# Minibinder variants against a Sphingomonas dehydratase

Target, a Sphingomonas dehydratase (possibly one domain of it): MAGRYYDEWQVGDRLTHEIRRTVTETDNLLFSTMTHNPQPLHLDIEAAKASEFGQILVNGTFTFALMIGLSVGDTTLGTLVANLGYDKLVMPNPVFIGDTMRAETEVSELKDSRSRPNAGIVTFTHRLINQRDQIVCQCLRSALLLRRAG

Starting binder, 65 residues: SEAAYARFQKRQAREMLRDDPSLTEEQRAFLRRLVAASDEEMPELMLEGADNSDEGAKVLQQLFI

Predicted starting complex, target first:
Amino acid sequence: MAGRYYDEWQVGDRLTHEIRRTVTETDNLLFSTMTHNPQPLHLDIEAAKASEFGQILVNGTFTFALMIGLSVGDTTLGTLVANLGYDKLVMPNPVFIGDTMRAETEVSELKDSRSRPNAGIVTFTHRLINQRDQIVCQCLRSALLLRRAG
Amino acid sequence: SEAAYARFQKRQAREMLRDDPSLTEEQRAFLRRLVAASDEEMPELMLEGADNSDEGAKVLQQLFI
């Protein structure tokens, strides 16, 4: 896996990332406790069973982190100067323990950097998709990437 | 379930409409669309809101707590 330089991207490029990941109890437990999210929906099986969801609801911020992580290897690995920001984060479908995720990335915009002539800004649309082909997470991500020539 | 998740989101949208005086009219209009949607329409409507409107995206982010 290797990232691409700014000048190797075109608007409308689409990638289906190779690695799939099943979300485990351990993933959700460790992420939620490490980041101090105490919601019973994520951490208390008895509360989750009694809830309208009927089971543990996976922490949405873990889902977001997983989506980005699955995209790194063949987008920005080794070419990233900095993440400039994330926008329009939505979670249209829930994630439950045992769901298997894949990620897709599309290039939505390219913009030359005036202040950094050796780099450019790529805006990615990232999507995380479950085993039933439902989008569970989507965002825009603006990344400052190196040019190959500079 | 997916249906329970959609119903939960619609309940949150109703509460925002009732309780949050700081919402803009564009945000209110989008929230009304969410409340009126079928459970099955919710994921597509949320994606539409994120894609097409900065105000829609802002309101959607408030639903995810």
């Amino acid at each position: 896996m290797a990232g691409r330089y700014y000048d190797e991207w075109q608007v409308g490029d689409r990638l289906t990332h190779e690695i799939r990941r099943t979300v485990t109890e351990t993933d959700n437990l460790l992420f939620s406790t490490m980041t101090h999210n105490p919601q019973p929906l994520h951490l208390d099986i008895e509360a989750a069973k009694a809830s309208e969801f009927g089971q543990i609801l996976v922490n949405g911020t873990f889902t977001f982190a997983l989506m980005i992580g699955l995209s790194v290897g063949d987008t920005t690995l080794g070419t990233l100067v900095a993440n400039l920001g994330y926008d329009k984060l939505v979670m249209p479908n829930p994630v439950f323990i045992g769901d298997t995720m894949r990620a897709e990335t599309e290039v939505s915009e390219l913009k030359d950097s005036r202040s950094r002539p050796n780099a450019g800004i790529v805006t990615f649309t990232h999507r995380l998709i479950n085993q039933r082909d439902q989008i569970v997470c989507q965002c825009l991500r603006s990344a400052l990437l190196l040019r190959r020539a500079g | 379930s997916e249906a329970a998740y959609a119903r939960f989101q619609k309940r949150q949208a109703r509460e925002m409409l009732r309780d949050d005086p700081s919402l803009t009219e564009e945000q209110r209009a989008f929230l009304r669309r969410l409340v009126a949607a079928s459970d099955e329409e919710m994921p597509e409507l949320m994606l539409e809101g994120a894609d097409n409107s900065d105000e829609g995206a802002k309101v959607l982010q408030q639903l995810f707590i």

The site consists mostly of target loops, including E52 and F53 and the stretch from K88 to P94, with I135 and the strand residue Q138 alongside. The binder meets it with helices 1, 3 and 4 and its C-terminal tail.

All structures, and all verdicts on whether a change helps binding, come from computation rather than measurement. Each variant is made from and compared with the baseline, the best design up to that point.

## 1. F8->H + Q9->I + A50->Y + A57->T

The predicted effect of these replacements is negative. In the baseline, binder F8 rests on target E52 and F53, and Q9 grazes target M91, while binder A50 and A57 sit against target V90 and K88. Larger side chains may crowd the alanine sites, but the variant has no reliable pose to show which change matters.

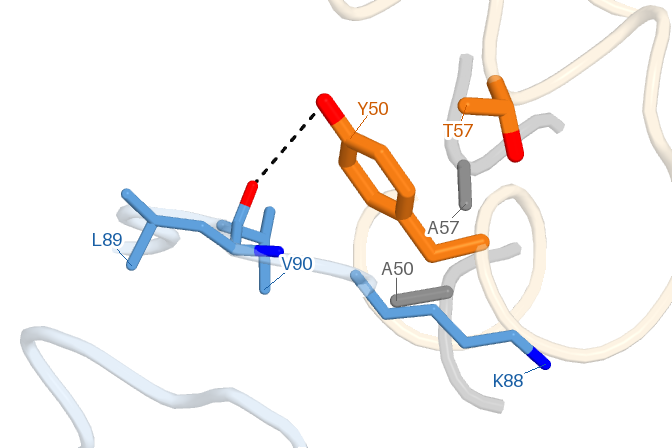
A50->Y and A57->T near target K88, L89 and V90, with old side chains gray, new ones orange and target residues blue. Only one of the repeated predictions is pictured each time, with dashes for its possible hydrogen bonds; a bond that most other predictions lack is treated as absent in the text.

## 2. L47->K

With lysine here, predicted binding is reduced. Binder L47, on helix 3, packs against target P92, I135 and Q138. The lysine cannot be placed with confidence, but a charge probably suits this largely nonpolar patch poorly.

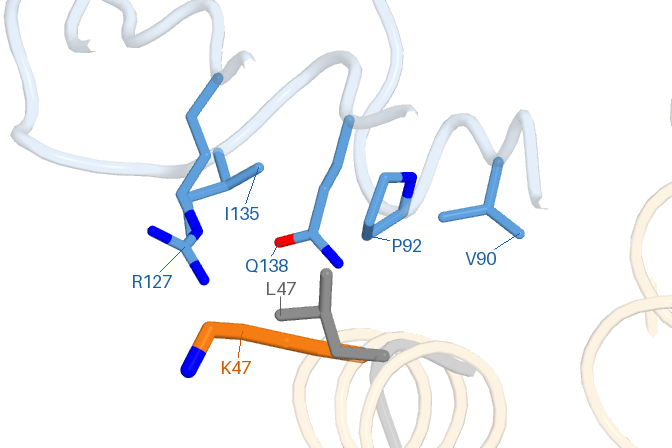
L47->K with target P92, R127, I135 and Q138.

## 3. A4->F + L47->I + F64->Y

This variant scores below the baseline. Binder A4 originally lies against target E52 and F53, L47 against the P92 patch, and the tail's F64 against V90 and M91. Added bulk at 4 or a hydroxyl at 64 could interfere, though the new arrangement is uncertain.

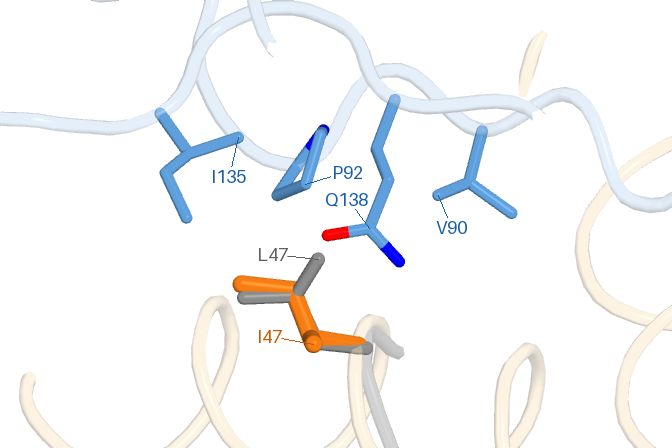
L47->I with target V90, P92, I135 and Q138.

## 4. L47->I

Isoleucine alone leaves predicted binding about the same. Its contacts are unresolved, but it retains the size and hydrophobicity that leucine offers target P92 and I135. The previous loss therefore more likely involves A4->F, F64->Y or the combination.

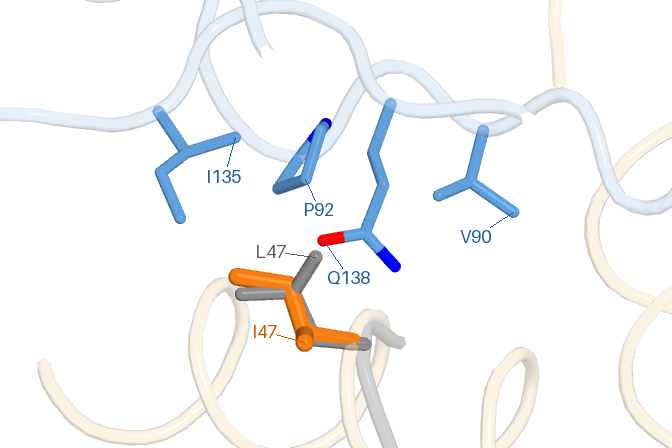
L47->I beside target V90, P92, I135 and Q138.

## 5. E2->A + A29->E + M46->Q

The variant scores level with the baseline. Alanine cannot keep binder E2's salt bridge to target R132, which suggests that the bridge is dispensable. Binder M46 originally touches target P92, and A29 on helix 2 has no steady contact. No dependable pose emerges.

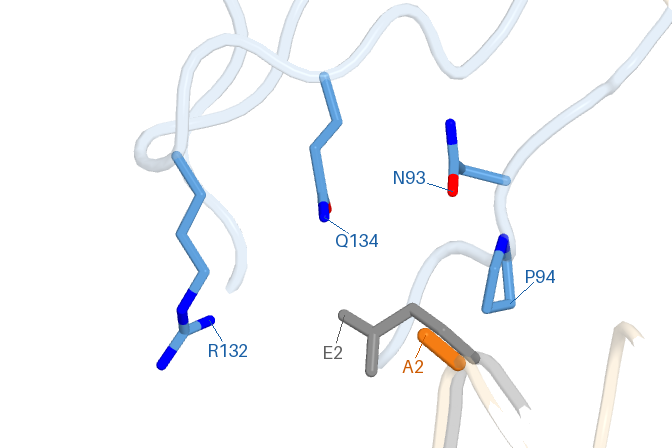
E2->A near target N93, P94, R132 and Q134.

## 6. L47->D

Aspartate makes the design less likely to bind, by the model, and its placement is uncertain. Both charges now fare worse than leucine while isoleucine is tolerated, so target P92 and I135 appear to prefer a hydrophobic partner.

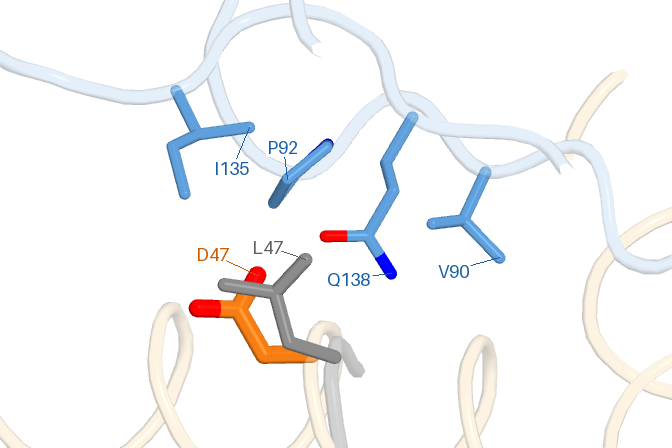
L47->D, overlaid on the earlier design's pose, with target V90, P92, I135 and Q138.

## 7. L60->A

The predicted effect is neutral. Shortening this helix 4 side chain leaves only a light touch on target V90. Meanwhile binder Q61 reaches target K88, and binder I65 settles on target F53 and L57, perhaps offsetting the loss.

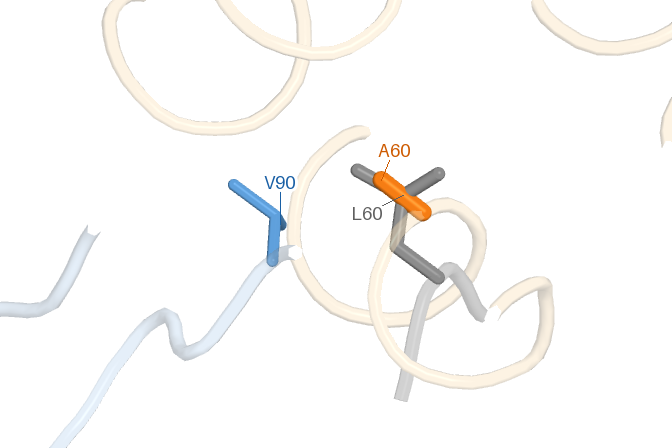
L60->A beside target V90.

## 8. A36->S

Predicted binding is essentially unchanged. Binder A36, on helix 2, makes no lasting target contact, so a small replacement plausibly matters little, although the variant's pose is not well defined.

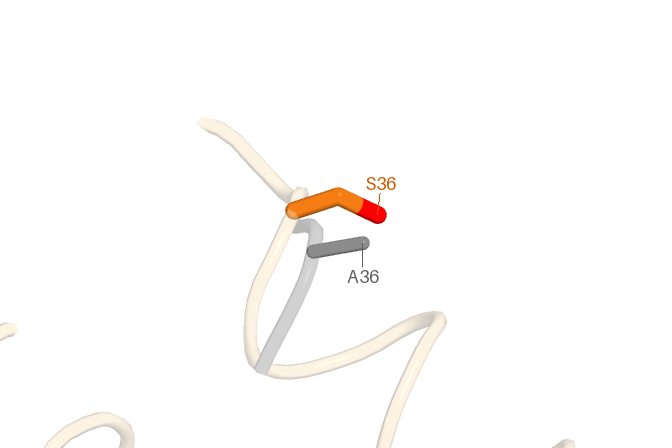
A36->S, with no target residue close enough to draw.

## 9. P43->L

Leucine scores below the baseline's proline. Binder P43, in helix 3, fits against target P92 and N93. A longer side chain might spoil that fit or alter the local backbone, but there is no trustworthy pose to check.

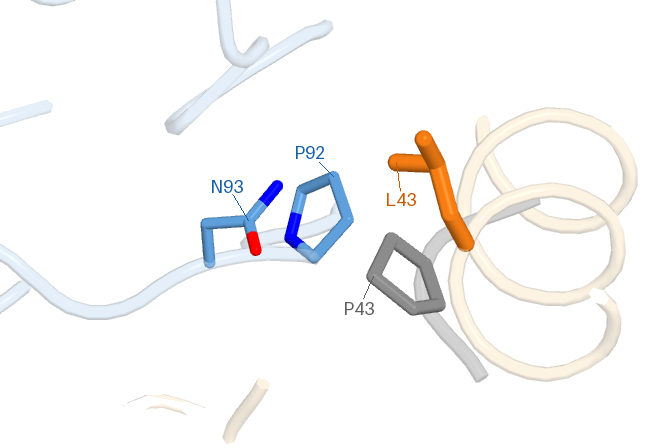
P43->L, superimposed on the earlier design's pose, with target P92 and N93.

## 10. S1->Y + F8->W + P43->A

Together these reduce predicted binding. Binder S1 only brushes target F53, P94 and F96, while F8 packs on target E52 and F53. Both become bulkier, and the proline facing target P92 is again removed. With the pose unsettled, the cause stays open.

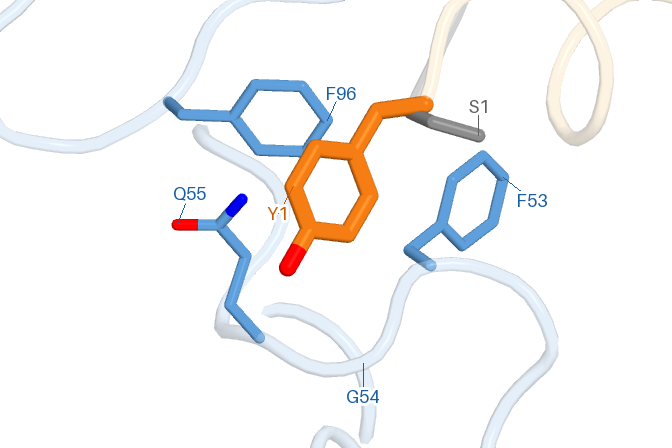
S1->Y near target F53, G54, Q55 and F96.

## 11. E2->A + F8->V + F30->Y + F64->N

The predicted effect is positive, and this variant becomes the baseline. Like phenylalanine, binder N64 packs on target V90 and M91, but it adds hydrogen bonds to the backbone of L89 and M91. An amide suits exposed backbone because it can both donate and accept.

Binder V8 still covers target E52 and F53, A2 gives up the R132 bridge, and Y30 has no steady contact. Elsewhere, binder Q9 bonds to the target M91 backbone, M46 reaches target V90, and I65 reaches target L57. The backbone bonds are a plausible source of the gain, though no replacement is isolated.

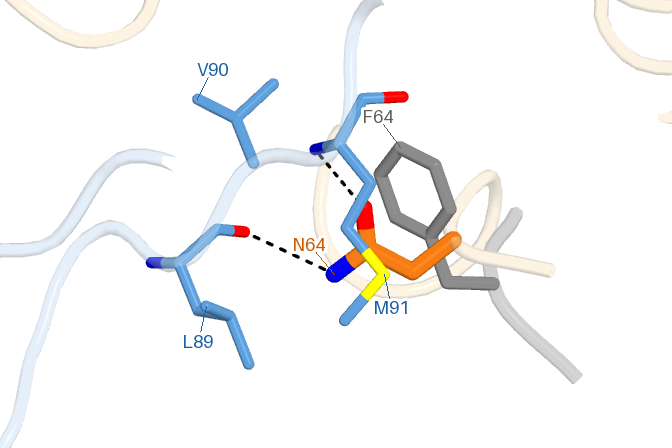
F64->N with target L89, V90 and M91.

## 12. S1->N + V8->E + D51->E

This combination scores below the new baseline. Binder E8 loses valine's packing on target E52 and F53, possibly repelled by E52, and N1 makes only glancing contact. Binder E51 keeps the hydrogen bond to target Q138 and adds a salt bridge to R127. Binder R7 replaces R11 as the partner of target E52, but the backbone bonds from Q9 to target M91 and from N64 to target L89 disappear.

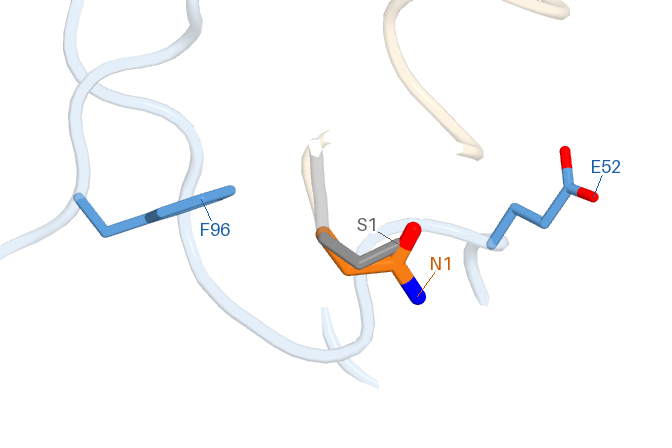
S1->N near target E52 and F96.

## 13. G56->A

Predicted binding is improved, and A56 is carried forward. Neither residue steadily touches the target, so contacts do not explain the gain. Alanine favors helices more than glycine does and may stabilize binder helix 4.

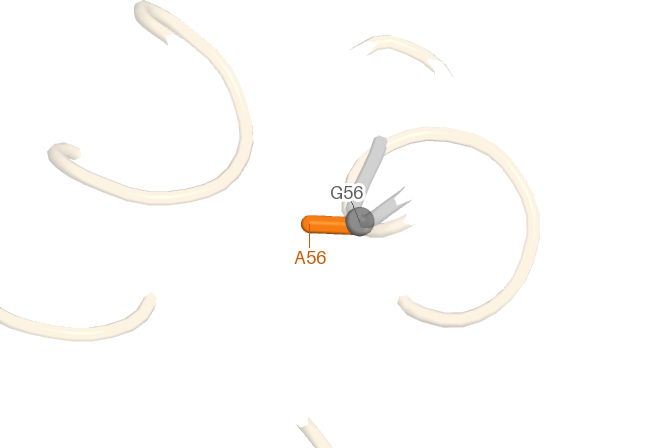
G56->A, with no target residue near enough to show.

## 14. V8->H + L47->T + N64->W

By the model, this variant is less likely to bind. Binder H8 adds a hydrogen bond to target E52, but T47 no longer reaches target Q138. Binder W64 packs on target G60, T61, L89 and M91 without asparagine's backbone bonds. New contacts with target K88 and R127 apparently do not compensate.

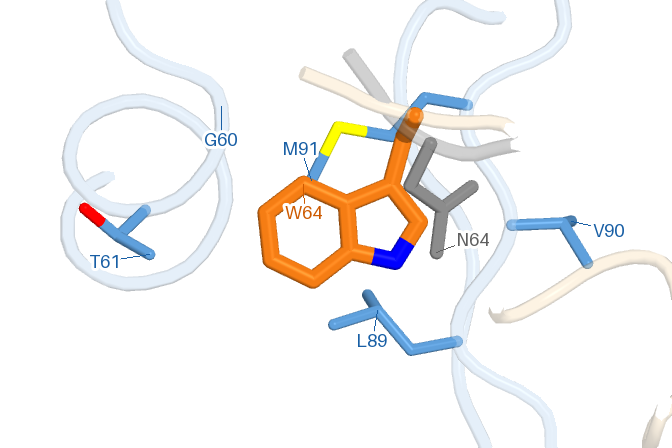
N64->W with target G60, T61, L89, V90 and M91.

## 15. Q12->K + M46->Q + L60->A

The variant scores above the baseline and takes its place. Binder K12, like Q12, has no steady contact. Q46 keeps target P92 but releases V90, which binder A60 only skims, as L60 did.

The gains lie nearby: the backbone of binder A50 hydrogen-bonds to target K88, and binder Q61 packs on K88 and bonds to the L89 backbone. A smaller residue 60 may let helix 4 settle closer, but L60->A alone was neutral on the starting design, so credit stays with the set.

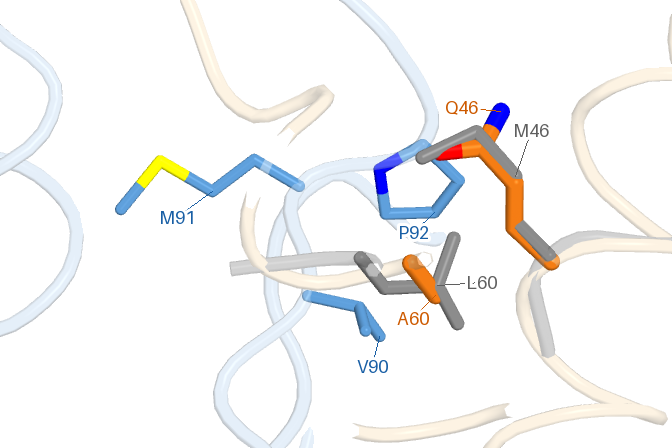
M46->Q and L60->A with target V90, M91 and P92.

## 16. Q61->F + N64->Y + I65->W

The predicted effect is strongly negative. Binder F61 and Y64 lose the amides' hydrogen bonds to the backbone of target L89 and M91, and binder Q9 loses its bond too. W65 adds packing on target L41 and a backbone bond with target G60. Aromatic bulk seems a poor trade for the polar network.

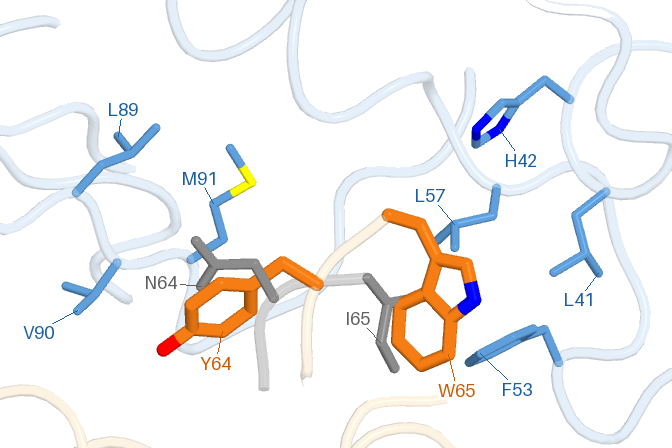
I65->W and N64->Y with target L41, F53, L57, L89, V90 and M91.

## 17. Y5->L

Leucine reduces predicted binding. Binder Y5, on helix 1, spans target F53, L57 and P92 through P94, and hydrogen-bonds to the M91 backbone. Leucine keeps F53, N93 and P94 but lacks the reach and hydroxyl for the rest. Binder Q9's bond to target M91 also goes, suggesting that tyrosine helps hold this region in place.

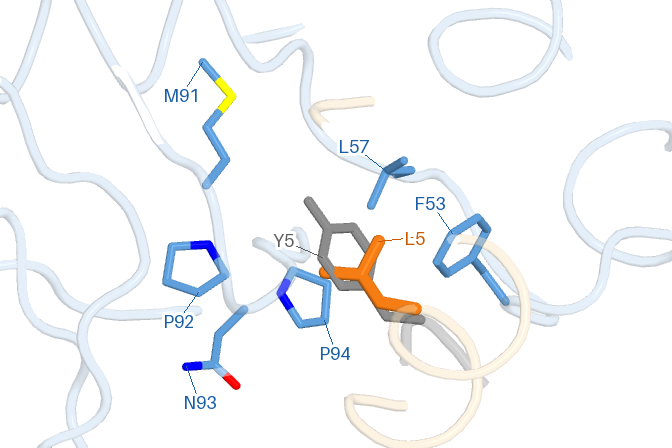
Y5->L with target F53, L57, M91, P92, N93 and P94.

## 18. N64->L

This replacement scores below the baseline. Leucine is similar in size to asparagine and packs on target L89, V90 and M91, but its side chain cannot form hydrogen bonds. As a single change, it is the clearest evidence that binder N64's bonds to the target backbone matter.

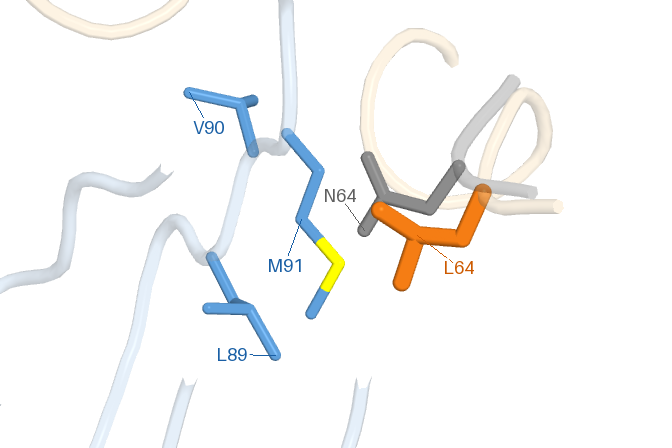
N64->L with target L89, V90 and M91.

## The best design and what the target favors

Variant 15 is the best overall, carrying E2->A + F8->V + Q12->K + F30->Y + M46->Q + G56->A + L60->A + F64->N. It scores far above the start, and its predicted interface is confident.

Final sequence: SAAAYARVQKRKAREMLRDDPSLTEEQRAYLRRLVAASDEEMPELQLEGADNSDEAAKVAQQLNI

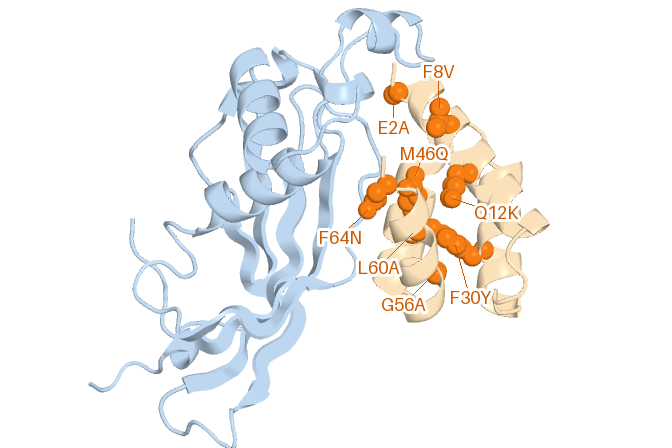
The final complex, with the target pale blue, the binder pale orange and side chains that differ from the start as orange spheres.

The predictions favor a binder that hydrogen-bonds to the backbone of target L89 and M91, through tyrosine at binder position 5 and amides at 9, 61 and 64. The evidence is most direct for Y5 and N64.

Around these bonds, they favor nonpolar packing: leucine or isoleucine at 47 against target P92 and I135, and proline at 43 against P92 and N93. The best design also covers target F53 with V8 and I65, and pairs R11 with target E52 and D54 with target K88, though none of these is tested alone. Away from the interface, alanine is preferred to glycine at 56.

The changes to avoid, by these predictions, are a charge at binder position 47, leucine at 5, 43 or 64, and trading the amides at 61 and 64 for aromatic rings. Extra packing or salt bridges do not rescue the variants that give up the bonds to the L89 and M91 backbone.